# Mutating a minibinder against a bacterial isochorismatase-like protein

The surface covered by this binder belonged to a bacterial isochorismatase-like domain-containing protein. It consisted mainly of a helix and the loops nearby, and it presented a mixture of nonpolar side chains, charged groups and exposed backbone.

Target sequence: MQNKSLVVIDIQNDITKNYKEIIDNVNRAIDWAVENEIHVVYIRHYNLSDGTRTFKPNTRGSELVPDMKLVSTNIFEKSKGNALTSEDFADFIRKNNISEFYIAGADAIACVKSTVYNMCKNNYKVTVI

Starting binder, 63 residues: GKVPKTVVIEAGGREIELDVSSDEALEEAAMTVQELREQGELTRKEASEYIDQLFLRHMEIQQ

Folding the sequences together gives this model.
Amino acid sequence: MQNKSLVVIDIQNDITKNYKEIIDNVNRAIDWAVENEIHVVYIRHYNLSDGTRTFKPNTRGSELVPDMKLVSTNIFEKSKGNALTSEDFADFIRKNNISEFYIAGADAIACVKSTVYNMCKNNYKVTVI
Amino acid sequence: GKVPKTVVIEAGGREIELDVSSDEALEEAAMTVQELREQGELTRKEASEYIDQLFLRHMEIQQ
């Protein structure tokens, strides 16, 4: 296993608006990561704010998309845009000495941008795929 | 120099002023733009452009 991780951000039923192409691209990235011994991590977003209708805990909308390949048990939850605020993800990064990230999750614009910004700020090498 | 601490966006026929002066404020601002897109008040392109503006302004404040 290399000290690198593919991070699949918010590919959940509420965010994926019918883009089969997006899911196909994510699955290719997952296959590529496995082939190159790169860790695969899944970030689930939960919206905890009152008055919002998406990404609610215990709803179908918050579940990972069923057609996405699940090749690891590294499924970490967040309630903010920046995935590094997930304590379990932060623990994973430290335990595995991760120094480089590949980011997939184009439809989660704010979450992807916030995560990439903070990863760069913390001196990780980051590539958006 | 004096860099504005907010970005003004237009969505749903109104102006919305978003604070980007701290890491916490920036995060909330970006999520607000994302929510506006999800509600249909912004297109994907508009949301992407506004989120870029939020981060650029924040970085100017931080330099």
């Amino acid at each position: 296993m290399q000290n690198k991780s593919l991070v699949v951000i918010d590919i959940q039923n509420d965010i994926t608006k019918n883009y089969k192409e997006i899911i196909d691209n994510v699955n290719r990235a997952i296959d590529w990561a496995v082939e190159n011994e790169i860790h695969v991590v899944y970030i689930r977003h939960y919206n905890l704010s009152d008055g919002t209708r998406t990404f609610k805990p215990n709803t179908r909308g918050s579940e990972l998309v069923p057609d996405m390949k699940l090749v690891s048990t590294n499924i970490f939850e967040k309630s903010k845009g920046n995935a590094l605020t997930s304590e379990d993800f932060a623990d994973f990064i430290r335990k595995n000495n991760i120094s480089e990230f590949y980011i997939a999750g184009a439809d989660a614009i704010a979450c992807v941008k916030s995560t990439v910004y903070n990863m760069c700020k913390n001196n990780y090498k980051v590539t958006v795929i | 120099g004096k860099v504005p601490k907010t970005v003004v966006i237009e969505a749903g026929g109104r102006e919305i002023e978003l604070d980007v002066s701290s890491d916490e404020a920036l995060e909330e601002a970006a999520m607000t733009v994302q929510e506006l897109r999800e509600q249909g008040e912004l297109t994907r392109k508009e949301a992407s452009e506004y989120i870029d503006q939020l981060f650029l302004r924040h970085m100017e404040i931080q330099q």

Two binder helices met this surface. The first ran past target G81, N82 and A110, while the second lay along the target helix from I109 to Y117. All structures and binding effects described here came from computation rather than measurement. Each candidate was made from the best design so far, the current lead, and compared with it.

## S48D

Binder S48, on the second helix, rested against target I109. The interaction made by the S48D variant was predicted to lose strength against the starting design. Aspartate still touched I109, but binder I51 no longer did, and binder Q34 lost its hydrogen bond to the backbone of target A110. A carboxylate was probably a poor neighbour for the nonpolar isoleucine, and the mutation was dropped.

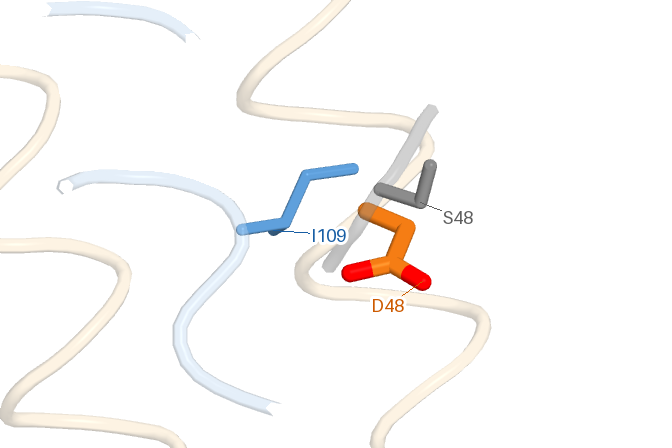
S48D beside target I109, with the old side chain in gray, the new one in orange and target residues in blue. Here and below, any dashes link polar atoms that lie close in one sampled model; the text goes by what most predictions agree on, which may be fewer bonds.

## E27D

Binder E27, on the first helix, lay against target G81 and hydrogen-bonded to S114 and the backbone of G81 and N82. When E27D was applied, predicted binding went up sharply. Aspartate kept all these contacts, although binder S48 slipped off target I109. The contacts alone did not explain the gain, but a shorter side chain may have made the same bonds with less loss of freedom. This candidate became the current lead.

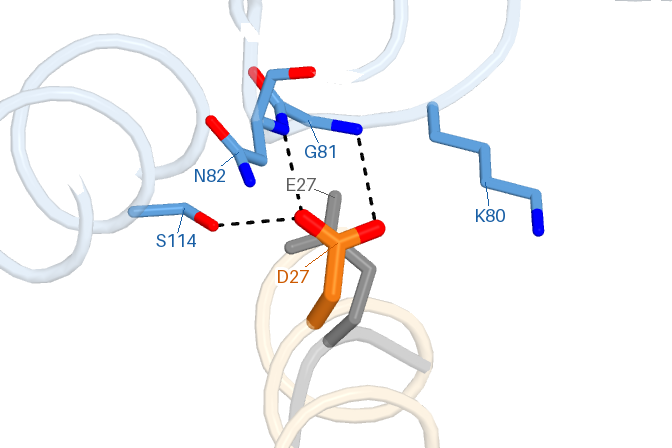
E27D among target K80, G81, N82 and S114.

## E49N

Binder E49, on the second helix, had no lasting contact with the target. For the E49N variant, modelled binding persisted essentially unchanged. Asparagine found no partner either, which suggested a position outside the interface. The current lead was retained.

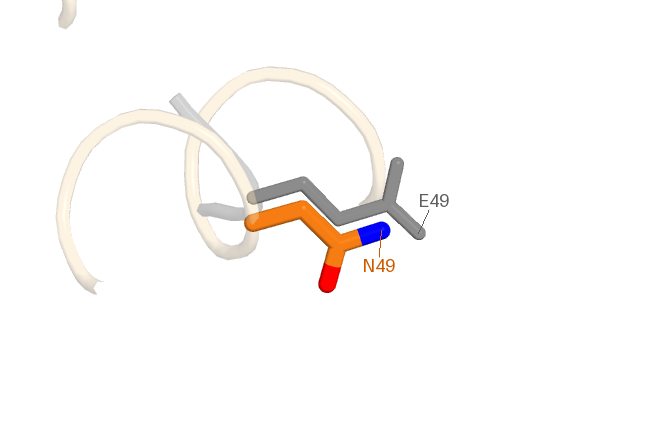
E49N, with no target residue near enough to be drawn.

## A30M/E38A/R44M

On the binder's first helix, A30 touched target A110 and E38 hydrogen-bonded to target T54. On the second, R44 formed a salt bridge with target D107, bonded to the A106 backbone and leaned on I109. The computed interaction of the A30M/E38A/R44M variant lost strength against the current lead.

M30 reached target A110 and S114, while A38 and M44 only grazed the surface. Binder E35 gained hydrogen bonds to target N47 and T52, but binder R37 lost its salt bridge to target D107, and binder I51 and F55 lost some packing. The cost could not be assigned to any one mutation, and none was kept.

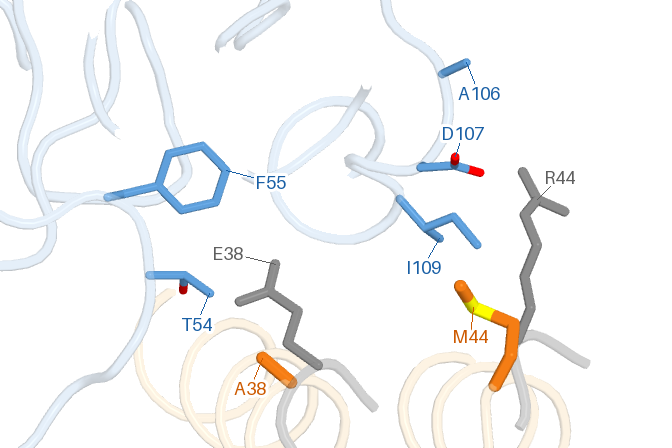
R44M and E38A with target T54, F55, A106, D107 and I109.

## A30M/Q34S/D52Q

Binder A30 sat against target A110, and Q34, a turn further along, fitted against target A108 and A110 and bonded to the latter's backbone. Binder D52, on the second helix, formed a salt bridge with target K113. With A30M/Q34S/D52Q applied, predicted binding went down steeply.

M30 contacted target A110, K113 and S114, but S34 scarcely reached A110 and Q52 had no stable partner. Binder F55 also came away from target K113 and S114. Lost polar bonds and crowding by methionine were both plausible causes. The candidate was set aside.

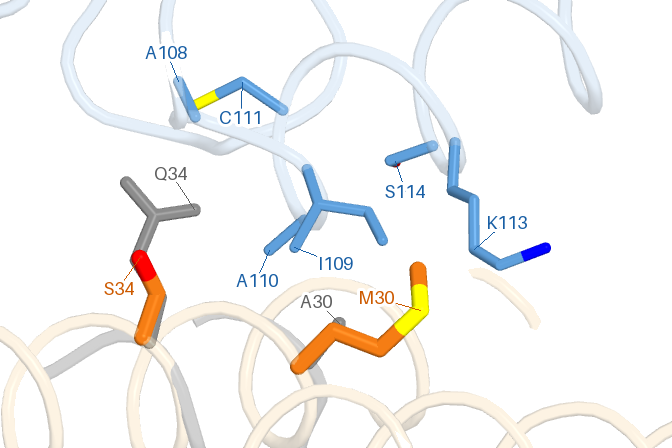
Q34S and A30M with target A108, I109, A110, C111, K113 and S114.

## E35Q

Binder E35, on the first helix, only brushed target N47 and T52. For the E35Q variant, binding was expected to remain about the same. Glutamine settled against T52, but neither this contact nor the removed charge seemed to matter much, and the current lead stood.

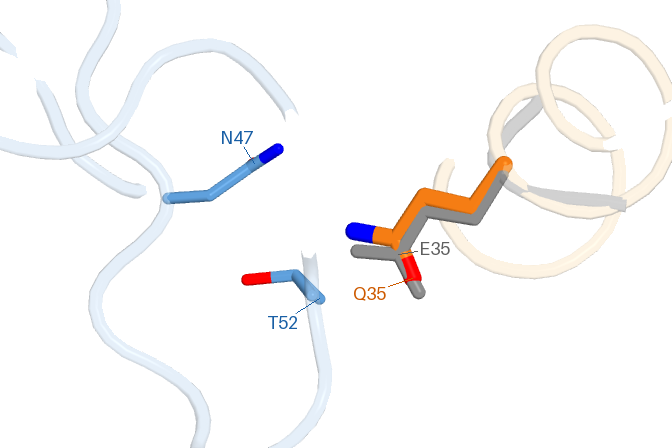
E35Q near target N47 and T52.

## R44V

Here binder R44, the partner of target A106, D107 and I109, was changed alone. The interaction made by the R44V variant kept the predicted strength of the current lead. Valine gave up the polar bonds and made only glancing contact with I109. Those bonds had perhaps done little more than repay the cost of shedding water. The mutation was not adopted.

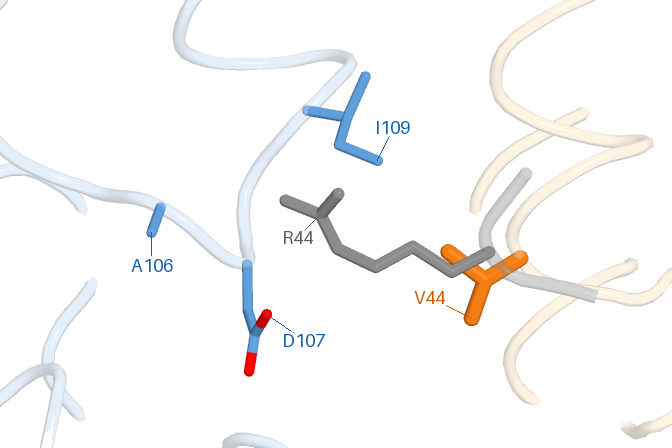
R44V with target A106, D107 and I109.

## R37Y/Y50T/Q53R

Binder R37, on the first helix, held target D107 through a salt bridge and a bond to its backbone. Binder Y50 and Q53, on the second, had no persistent target contacts. When R37Y/Y50T/Q53R was applied, computed binding went up.

Y37 lay against target I109, while T50 and R53 stayed out of contact. Covering the isoleucine with a ring was a plausible source of the gain, though the mutations were not tested separately. All three passed into the new current lead.

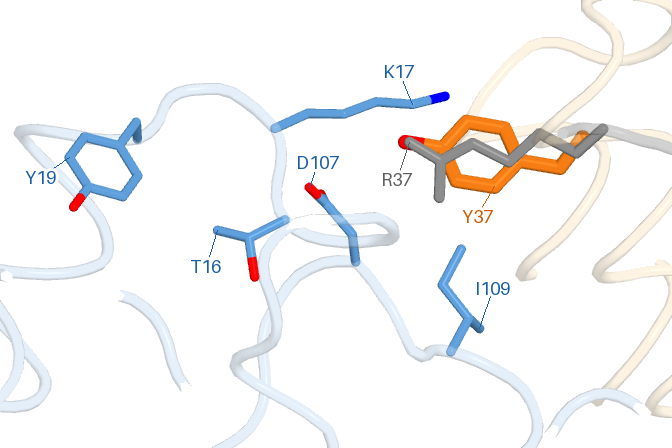
R37Y with target T16, K17, Y19, D107 and I109.

## A30L/D52E/H58Y

Binder A30 and H58 lightly touched target A110 and Y117, respectively, and binder D52 paired with target K113. For the A30L/D52E/H58Y variant, predicted binding deteriorated greatly.

Y58 packed against Y117, but L30 only skimmed target A110 and S114, and E52 lost the salt bridge despite keeping its charge. Binder D23 parted from target K121, and binder D27 lost its packing on target G81 and its bond to the N82 backbone. The larger side chains may together have disturbed the fit. None was carried forward.

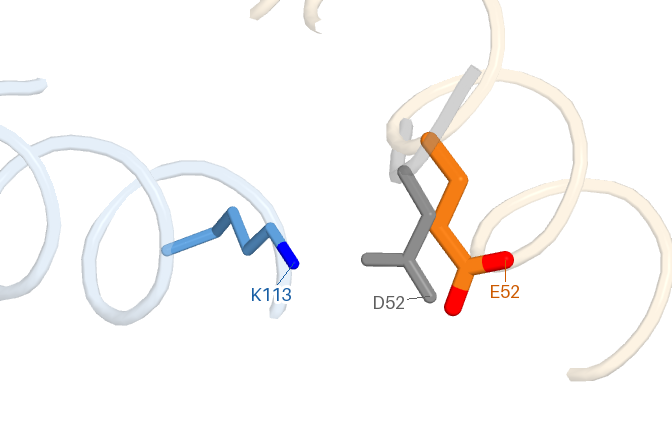
D52E beside target K113.

## M31P

Binder M31, on the first helix, nestled against target H45, G81 and C111. The modelled interaction of the M31P variant was far weaker than that of the current lead. Proline touched target K80 and G81 but reached neither H45 nor C111. Binder D27 lost its hold on target G81 and N82, although binder E35 gained a bond to the backbone of target R53. Lost packing was the likely cause, perhaps compounded by proline straining the helix. Methionine stayed.

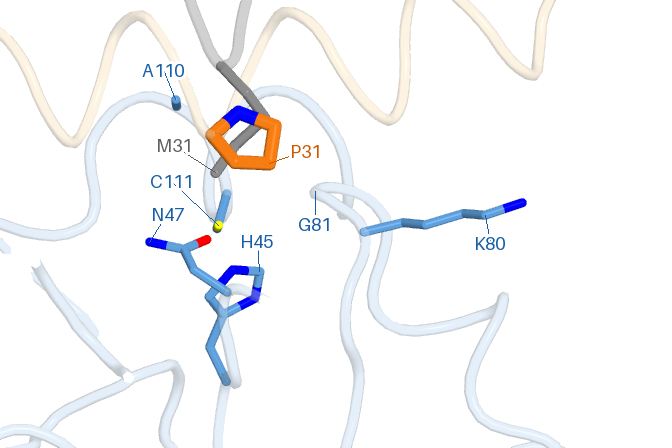
M31P with target H45, N47, K80, G81, A110 and C111.

## Y37F

Binder Y37 covered target I109. When Y37F removed its hydroxyl, predicted binding stayed flat. Phenylalanine made the same contact, suggesting that the ring was the useful part. The current lead kept its tyrosine.

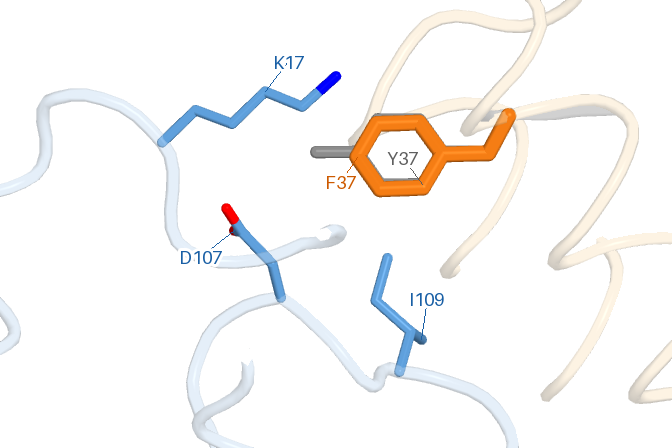
Y37F with target K17, D107 and I109.

## E38I

In the current lead, binder E38 only grazed target I15 and K17. For the E38I variant, computed binding was essentially unchanged. Isoleucine packed against target I15 and F55. Binder Q34 gained contact with target I15 and a bond to the C111 backbone, but lost its bond to the D107 backbone. These changes may have offset each other, and the mutation was not kept.

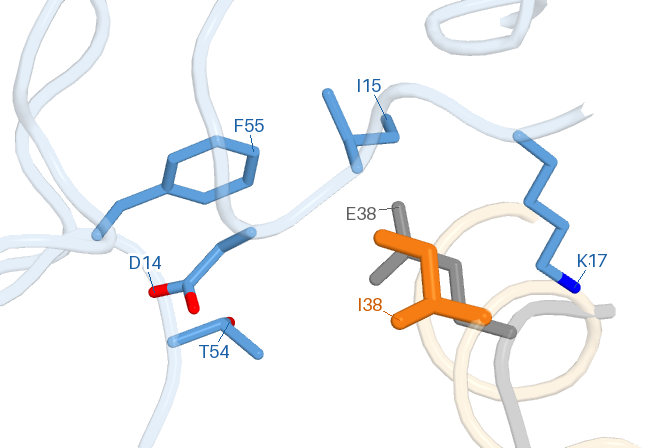
E38I with target D14, I15, K17, T54 and F55.

## M31T

Binder M31 extended to target H45 and C111 as well as G81. The interaction made by the M31T variant was predicted to lose a great deal of strength. Threonine touched target K80 and bonded to the G81 backbone. Binder D27 lost its bonds to the target backbone and engaged the N82 side chain, while binder L26 met target Y117. As with proline, a short residue apparently could neither replace methionine's packing nor keep D27 seated. The current lead remained.

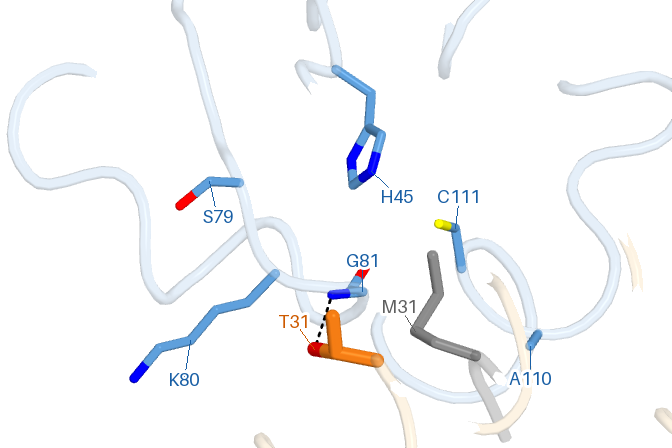
M31T with target H45, S79, K80, G81, A110 and C111.

## S48T

Binder S48 now made only faint contact with target I109. With S48T applied, modelled binding stayed level. Threonine touched I109 just as lightly and was not adopted. Its tolerance suggested that aspartate's earlier penalty owed more to charge than to size, although the lead had changed in between.

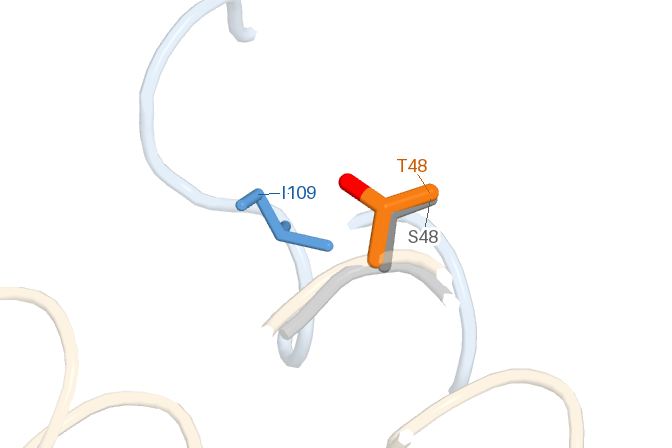
S48T beside target I109.

## R44K

Binder R44 still engaged target D107, I109 and the A106 backbone. For the R44K variant, binding was predicted to persist unchanged. Lysine reproduced these contacts, as suited another long, positive side chain, and the current lead was left as it was.

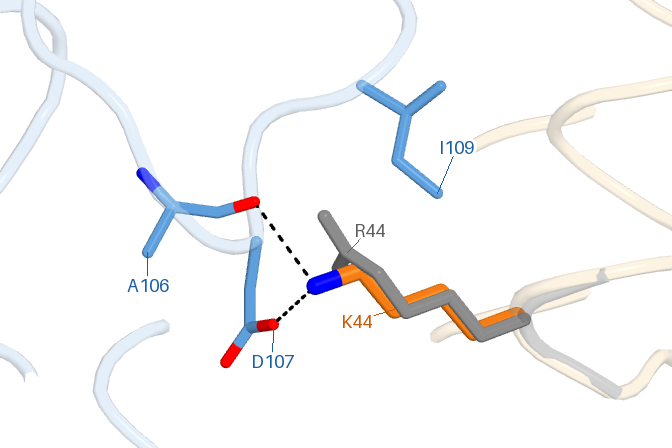
R44K with target A106, D107 and I109.

## R44E

This mutation reversed the charge of binder R44, the salt-bridge partner of target D107. The computed interaction of the R44E variant kept about the strength of the current lead. Glutamate lost arginine's contacts and placed a like charge near D107. Water may have screened the repulsion, and together with valine and lysine, the result implied that this position contributed little. Arginine was retained.

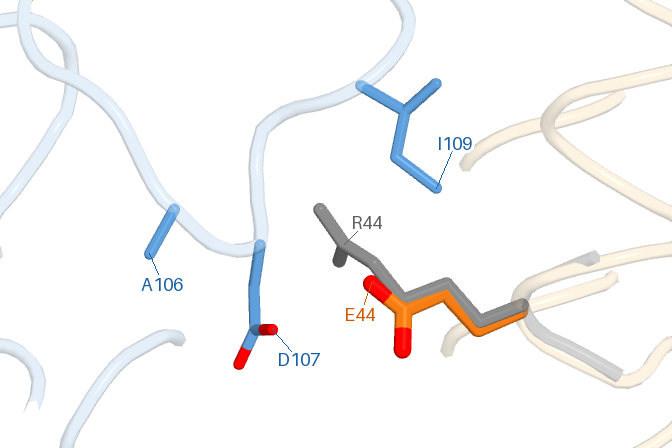
R44E with target A106, D107 and I109.

## A30V/M31A/F55H

Binder A30 brushed target A110, binder M31 contacted target H45, G81 and C111, and binder F55 lay across target K113, S114 and Y117. When A30V/M31A/F55H was applied, predicted binding went down.

The binder shifted on the target. V30 packed against A110, A31 lost contact, and H55 kept K113 and Y117, adding a backbone hydrogen bond with the latter. Binder D27 left the backbone of target G81 and N82, while binder E28 gained a salt bridge to target K80. The displacement of D27 echoed the other M31 replacements, but the share of each mutation remained unknown. The candidate was dropped.

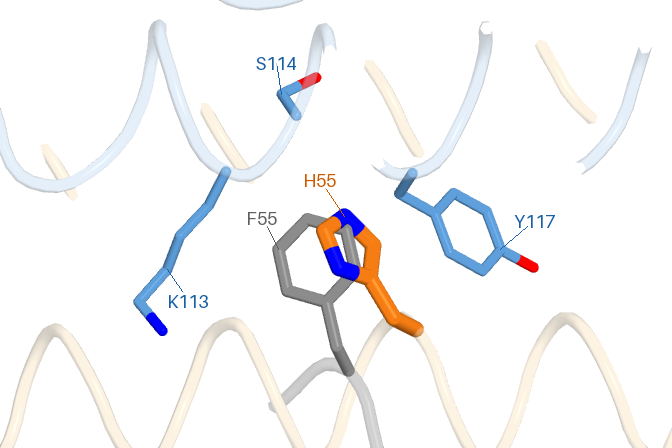
F55H with target K113, S114 and Y117.

## The final design: E27D/R37Y/Y50T/Q53R

The best design overall combined E27D with R37Y/Y50T/Q53R. It was predicted to bind far better than the starting design, and its interface was modelled with confidence.

Final sequence: GKVPKTVVIEAGGREIELDVSSDEALDEAAMTVQELYEQGELTRKEASETIDRLFLRHMEIQQ

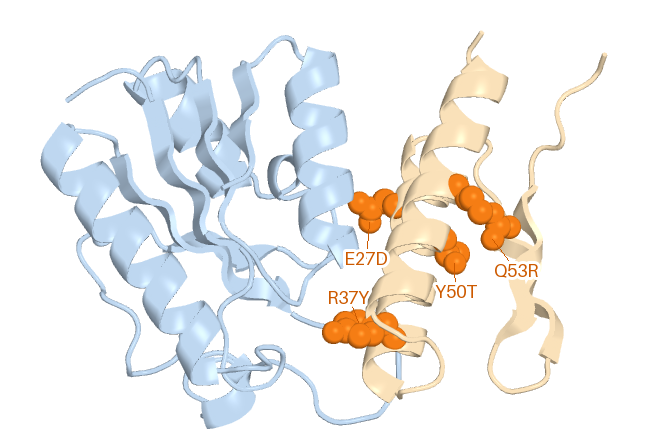
The whole final complex, with the target in pale blue, the binder in pale orange and side chains that differ from the start as orange spheres.

## What this target wanted from a binder

The predictions most clearly favored aspartate at binder position 27, bonding to target S114 and the backbone of G81 and N82, and methionine at position 31, reaching target H45 and C111. They also supported an aromatic ring at position 37 over target I109, with tyrosine and phenylalanine about equal, although its benefit was never isolated.

The rest of the modelled interface included binder Q34 against the target backbone from D107 to A110, nonpolar I51, F55 and M59 along the target helix, and acidic D23 and D52 opposite target K121 and K113. Binder Q34, D52 and F55 were changed only in combinations, all unfavorable, so keeping them was the cautious choice. Binder D23, I51 and M59 were never varied.

Binder positions 35, 38, 44 and 49 tolerated the single mutations tried, even where a salt bridge was lost. The predictions argued against short side chains or proline at position 31, aspartate at position 48 and, less certainly, anything larger than alanine at position 30. Every candidate that loosened binder D27 from the backbone of target G81 or N82 was predicted to bind more weakly.